# Design review: a minibinder for ribosomal protein eL30

The target is large ribosomal subunit protein eL30 from Methanosarcinales.

Target sequence: MALDINKALRNAIKTGKIYMGSNQTLNAVDNAQAKAVVLATNCPKDVRDQLSGKVPIINFSGMGVDLGTVCGKPFAISALTIIEPGESEILSAIRE

Starting binder: SESPGEEMGRIQAYVLSSDDAEARRIAIRIMRAEPDDPDEGERIALRILIPLVQRLRAQNRDDRERVREAQEDLRILRRRLAEAEAEAAAQ

Computed backbone of the complex, before any changes:
Amino acid sequence: MALDINKALRNAIKTGKIYMGSNQTLNAVDNAQAKAVVLATNCPKDVRDQLSGKVPIINFSGMGVDLGTVCGKPFAISALTIIEPGESEILSAIRE
Amino acid sequence: SESPGEEMGRIQAYVLSSDDAEARRIAIRIMRAEPDDPDEGERIALRILIPLVQRLRAQNRDDRERVREAQEDLRILRRRLAEAEAEAAAQ
Repeated sequence: MALDINKALRNAIKTGKIYMGSNQTLNAVDNAQAKAVVLATNCPKDVRDQLSGKVPIINFSGMGVDLGTVCGKPFAISALTIIEPGESEILSAIRE
Repeated sequence: SESPGEEMGRIQAYVLSSDDAEARRIAIRIMRAEPDDPDEGERIALRILIPLVQRLRAQNRDDRERVREAQEDLRILRRRLAEAEAEAAAQ
């Protein structure tokens, strides 16, 4: 059965440890805290380039406003950091 | 039951579909922001959105009441026309 990314993200937010936003994501990856990063399609290239090769990237199929909505936030989220997935299957989206 | 993400999406869609252009602009500005502190950003956004939604809902109730009143007036006028036409035909 295919993974429902939206549900997996909400479960990770509820049961795990997540950072929201490009700055928090870059800091968490630089500190080796991130297990994966979720990126919206319109995530700025400079942010995506800084993350490339440092951490597994899960591409969210929507734009930052859609990712913000999934996270229950009234604003856009370009990048989201998975510190701990909790009970979520979100890390299986990496598929390795 | 509905998740917080689904509820927020419906609130944003409600404002964006409204006839109030200023309300739509406010919602778009909130949606486009990417605050450094997401918890603070959410509190600020909700302080703006909650009264905005309340105002839009009050306007909608007022508009529905005006439509209902106009529909009743129309029913009255249609009956008066039918009576006048029947009286004319009897002469």

All structures and binding changes described here are computational predictions, unconfirmed by measurement.

## 1. A33L

Binder loop residue A33 makes a backbone-to-backbone hydrogen bond with target A76. With A33L, predicted binding improves over the starting design, and the variant becomes the running best.

L33 keeps that bond, while binder R80 in helix 4 gains one to the backbone of target G72. Leucine adds no contact of its own, so the benefit may come from a shift in how the binder sits.

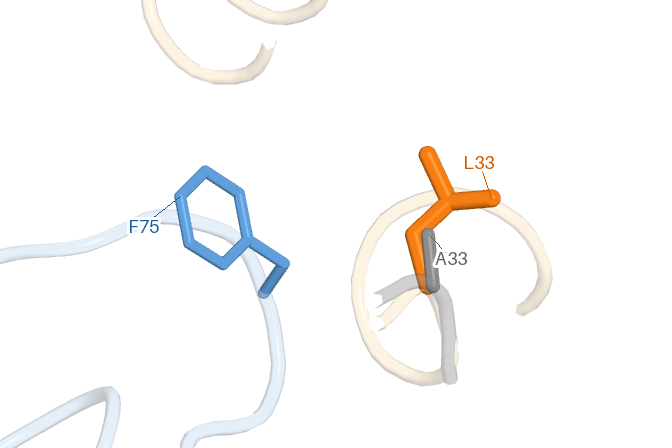
A33L near target F75, with the old side chain gray, the new one orange and the target residue blue. In every panel, a dashed line is a polar contact in that particular model; the text goes by what most predictions agree on, which may be fewer bonds.

## 2. P38R+E42R+R80Y

In binder helix 3, P38 rests against target M20 and F75, while E42 lies against target K73 and F75 and forms a salt bridge with K73. Binder R80 bonds to the target G72 backbone. The predicted outcome for engagement of the target is a large loss, and the swaps are dropped.

The model cannot place this variant reliably. Replacing a salt bridge with positive charge beside target K73 is a plausible cause, though the three swaps cannot be separated.

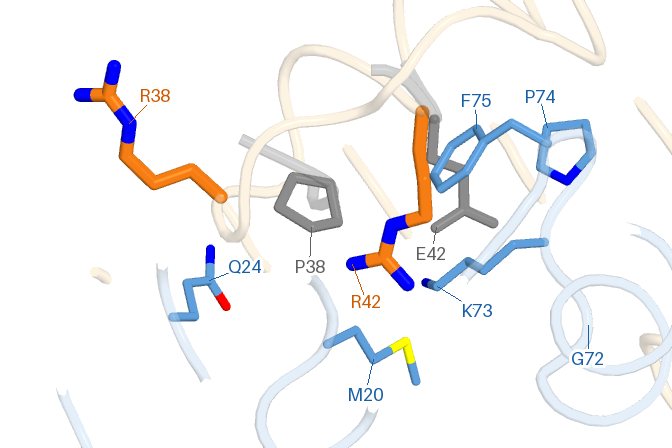
E42R and P38R laid onto the earlier pose, with target M20, K73, P74 and F75.

## 3. M31A

M31, in binder helix 2, shares a backbone hydrogen bond with target A76. Set against the running best, the M31A variant is predicted to be far inferior in binding and is not kept.

No dependable complex emerges. Alanine could make the same backbone bond, so that contact does not explain the loss. The longer side chain may support the local structure.

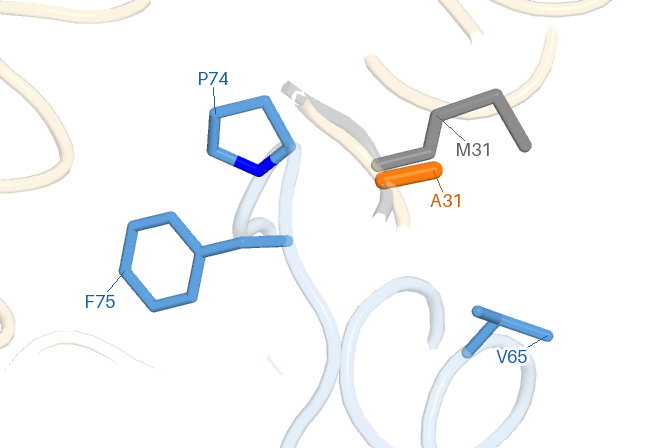
M31A with target V65, P74 and F75.

## 4. E42Y

This swap puts a neutral aromatic ring at binder E42, which pairs with target K73 and contacts F75. Predicted binding deteriorates sharply versus the running best, so E42 stays.

The variant's position on the target is uncertain. Tyrosine offers packing surface but no negative charge, which suggests that the salt bridge matters.

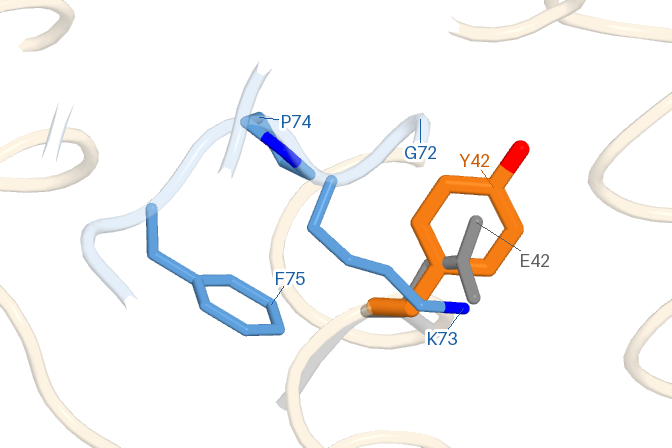
E42Y with target G72, K73, P74 and F75.

## 5. R80E

R80E reverses the charge of the binder helix 4 residue that bonds to the target G72 backbone. The computed outcome for engagement is a loss, and R80 is retained.

There is no trustworthy arrangement to inspect. Arginine can donate a hydrogen bond to a backbone carbonyl and a glutamate side chain cannot, which probably contributes.

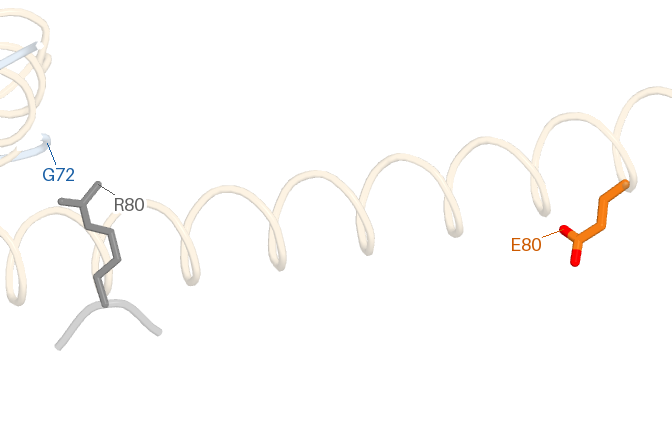
R80E laid onto the earlier pose, with target G72.

## 6. I30V+P38V+R57L

Binder I30 in helix 2 contacts target P74. In binder helix 3, P38 meets target M20 and F75, while R57 has no consistent target partner. Against the running best, this variant's predicted binding is superior, and all three swaps carry forward.

V30 still meets target P74, V38 reaches target K73 as well as M20 and F75, and L57 stays out of steady contact. Valine may fit the largely nonpolar patch around M20 and F75 better than proline, but no variant isolates that swap.

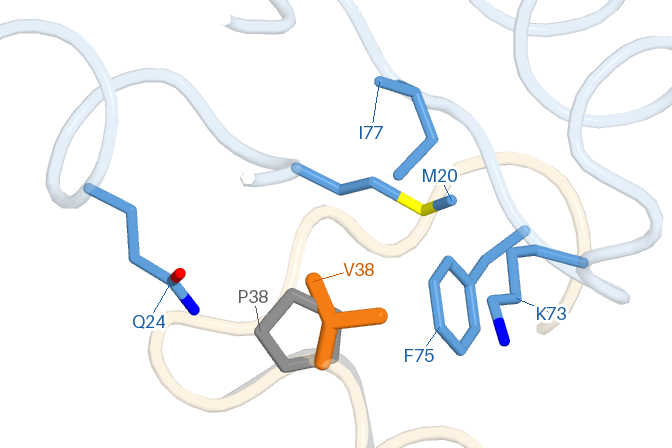
P38V with target M20, Q24, K73, F75 and I77.

## 7. P51R

P51 lies within binder helix 3 and makes no lasting contact with the target. With P51R, modelled binding improves over the running best, and the swap is kept.

R51 has no steady target partner either. Elsewhere, binder A45 gains contact with target F75, and binder V30 loses its packing against target P74. Proline interrupts helical hydrogen bonding, so removing it may help this helix present its interface residues.

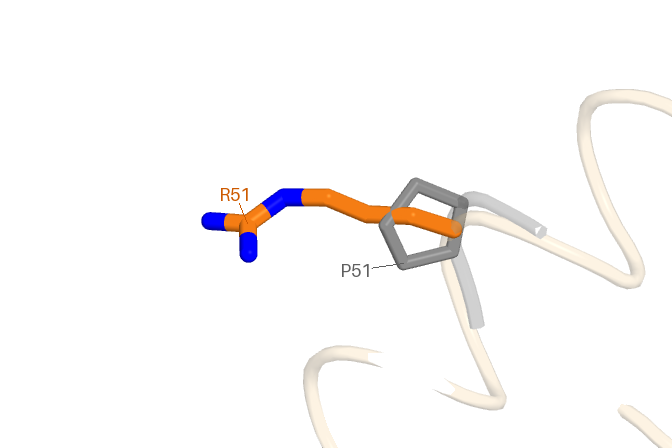
P51R, with no target residue close enough to draw.

## 8. E42G

E42G removes the binder side chain that lies along target K73 and F75 and pairs with the lysine's charge. The predicted result for engagement is a large loss, and the running best stands.

G42 only grazes target P74 and F75. Binder E34 also loses its bond to the target S78 backbone, and binder A45 its contact with target F75. Lost charge, lost packing and a more flexible helix could all contribute.

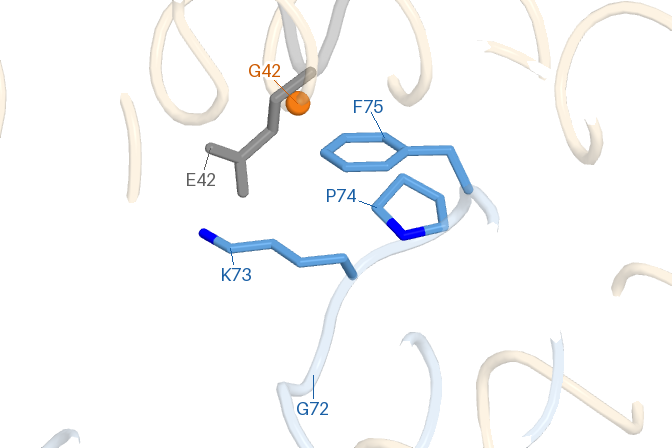
E42G with target G72, K73, P74 and F75.

## 9. E42F

Here a hydrophobic ring replaces binder E42, the salt-bridge partner of target K73 and a neighbor of F75. Compared with the running best, the variant's computed binding is far inferior, and it is set aside.

The model finds no convincing placement. Together with tyrosine and glycine, this suggests that neither adding bulk nor making room substitutes for the carboxylate.

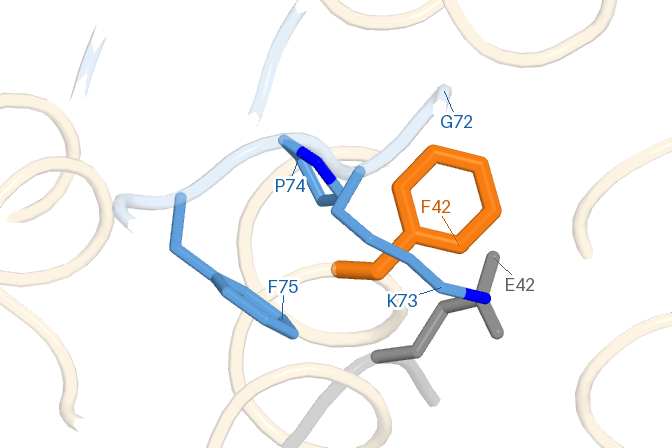
E42F laid onto the earlier pose, with target G72, K73, P74 and F75.

## 10. G5M+D36M+E42R

Binder G5 in helix 1 brushes target T69 and G72, binder loop residue D36 lightly meets target N23, and binder E42 pairs with target K73. Predicted binding deteriorates greatly versus the running best, and none of the swaps is kept.

The bound arrangement is unresolved. Repulsion between R42 and target K73 would fit the other results at this position, but either methionine may also do harm.

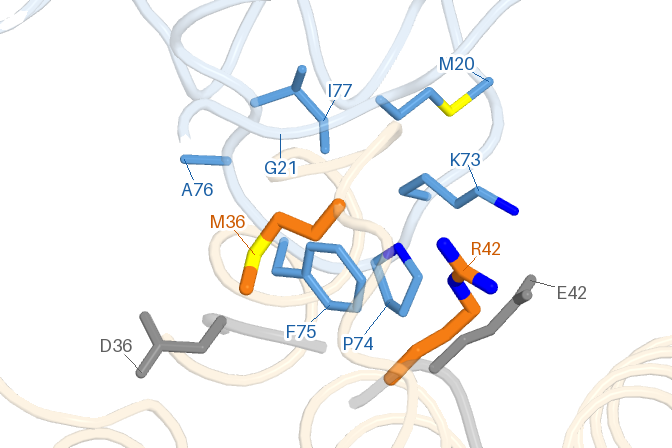
E42R and D36M laid onto the earlier pose, with target residues including M20, K73 and F75.

## 11. Q12I

Q12, in binder helix 1, hydrogen-bonds to the backbone of target P74. The modelled outcome of Q12I for engagement is a large loss, so Q12 remains.

I12 has no steady target contact. Binder M31 gains packing against target V65, while binder E34 loses its bond to the target S78 backbone. Isoleucine lacks the side-chain amide, so the swap likely removes a polar anchor.

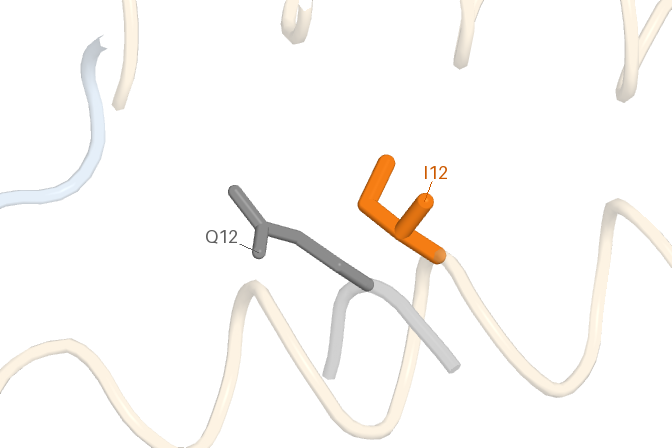
Q12I with the old binder laid onto the new pose and no target residue close enough to draw.

## 12. M8A+V30W+E34L

Binder M8 in helix 1 rests on target P74, and binder V30 skims target P74 and F75. Binder loop residue E34 lies against target S78, bonding to its backbone and side chain. Set against the running best, the variant is far inferior in predicted binding and is discarded.

No reliable docking is obtained. Lost packing at position 8, crowding at 30 and lost hydrogen bonds at 34 are all possible causes.

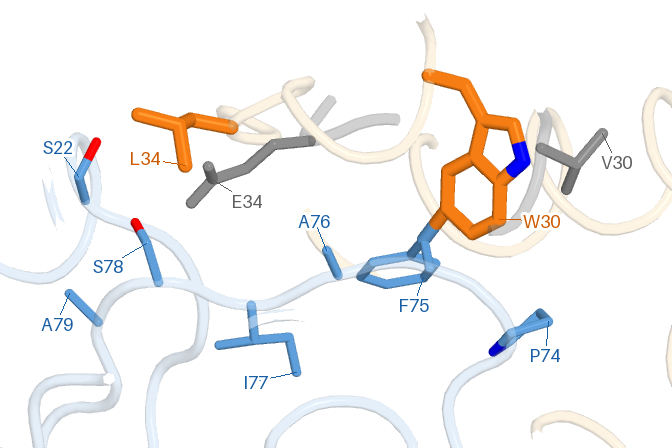
E34L and V30W with target residues including S22, P74, F75 and S78.

## 13. A45T

A45, in binder helix 3, sits against target P74 and F75. With A45T, predicted binding improves over the running best, and the swap carries forward.

T45 keeps both contacts, and binder V30 and L49 now also pack against target P74. A modestly larger, branched side chain may fill the space beside the two target rings more snugly.

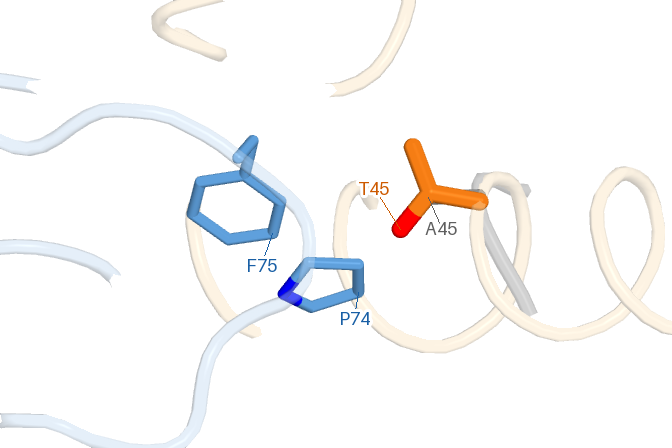
A45T with target P74 and F75.

## 14. D19P

D19 is a binder loop residue with no consistent target contact. The computed outcome of D19P for engagement is a large loss, and the swap is dropped.

P19 makes no steady contact either, but the interface rearranges. Binder E34, V38 and E42 gain packing with target A76, K73 and P74, respectively. Binder V30 and T45 lose packing with target P74 and F75, respectively, and E34 loses its bond to the target S78 backbone. These mixed changes do not clearly explain the loss, though proline may strain the loop and shift the adjoining helices.

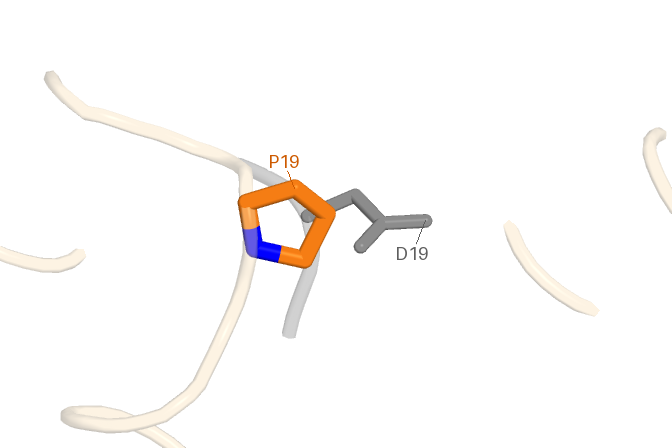
D19P, with no target residue close enough to draw.

## 15. M8S

M8S puts a short polar side chain where binder M8 covers target P74. Against the running best, the variant's predicted binding is far inferior, and M8 stays.

The model cannot settle on a complex. Serine probably cannot reach or bury the target proline ring, which hints that M8A also contributes to the loss in variant 12.

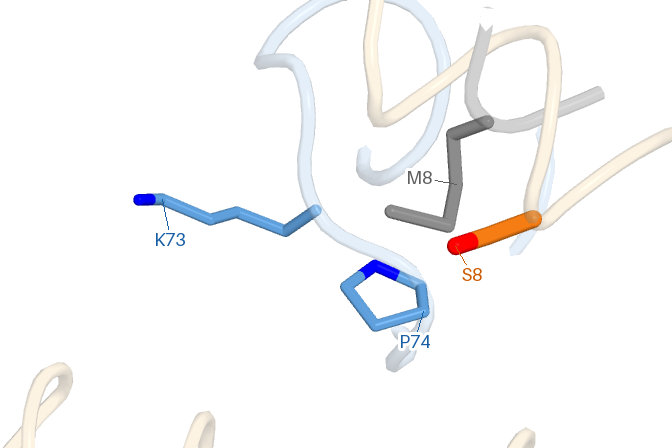
M8S with target K73 and P74.

## 16. L33T

Binder loop residue L33 holds a backbone hydrogen bond with target A76. With L33T, modelled binding improves over the running best, and the swap is kept.

T33 makes only glancing contact with target F75 and A76, but its neighbors gain. Binder E34 now lies against target G21 and bonds to the target S22 backbone, and the backbone of binder D36 bonds to target N23. Packing is lost between E34 and target S78, and between binder V30 and L49 and target P74. As with A33L, the benefit seems indirect, here perhaps through repositioning of the loop.

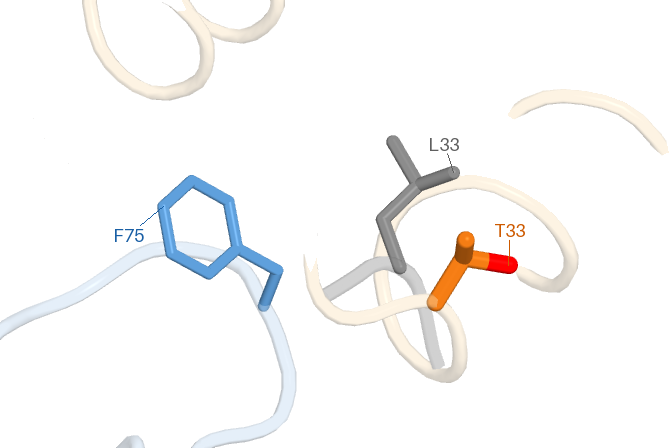
L33T with target F75.

## The best design and what the target wants

Variant 16 is the overall best. It carries I30V+A33T+P38V+A45T+P51R+R57L relative to the start and is predicted to bind far better, with a confidently modelled interface.

Final binder: SESPGEEMGRIQAYVLSSDDAEARRIAIRVMRTEPDDVDEGERITLRILIRLVQRLLAQNRDDRERVREAQEDLRILRRRLAEAEAEAAAQ

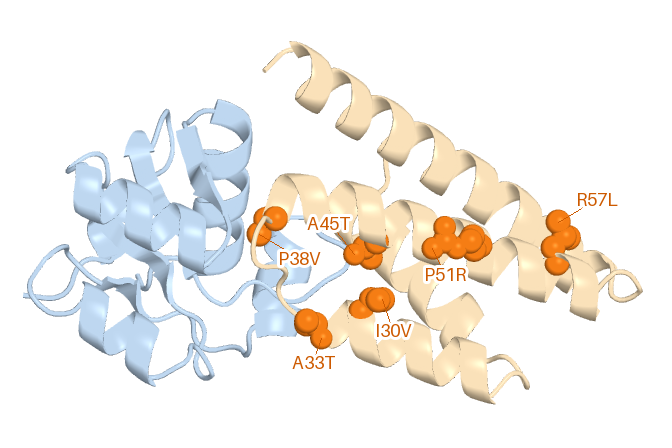
The final complex, with the target pale blue, the binder pale orange and side chains that differ from the start as orange spheres.

The predictions favor a binder built around target G72 through A76, covering the P74 and F75 rings while bonding to the nearby backbone. For packing, they favor a long nonpolar side chain at binder position 8 and threonine at 45. Binder P35 also meets target F75, and binder V38 meets target M20, F75 and I77, though neither is tested alone.

The favored polar anchors are binder E42 opposite target K73, and the donors Q12 and R80 facing the target backbone at P74 and G72. Methionine is preferred to alanine at binder position 31, whose backbone bonds to target A76. Threonine at 33 accompanies a loop in which binder E34 bonds to target S22 and S78, and binder D36 to target N23.

The predictions argue against replacing binder E42 with glycine or an aromatic residue, and probably arginine. They also disfavor shortening M8 or M31, making Q12 nonpolar and reversing the charge of R80. Proline is disfavored at binder positions 19 and 51, even though neither steadily touches the target.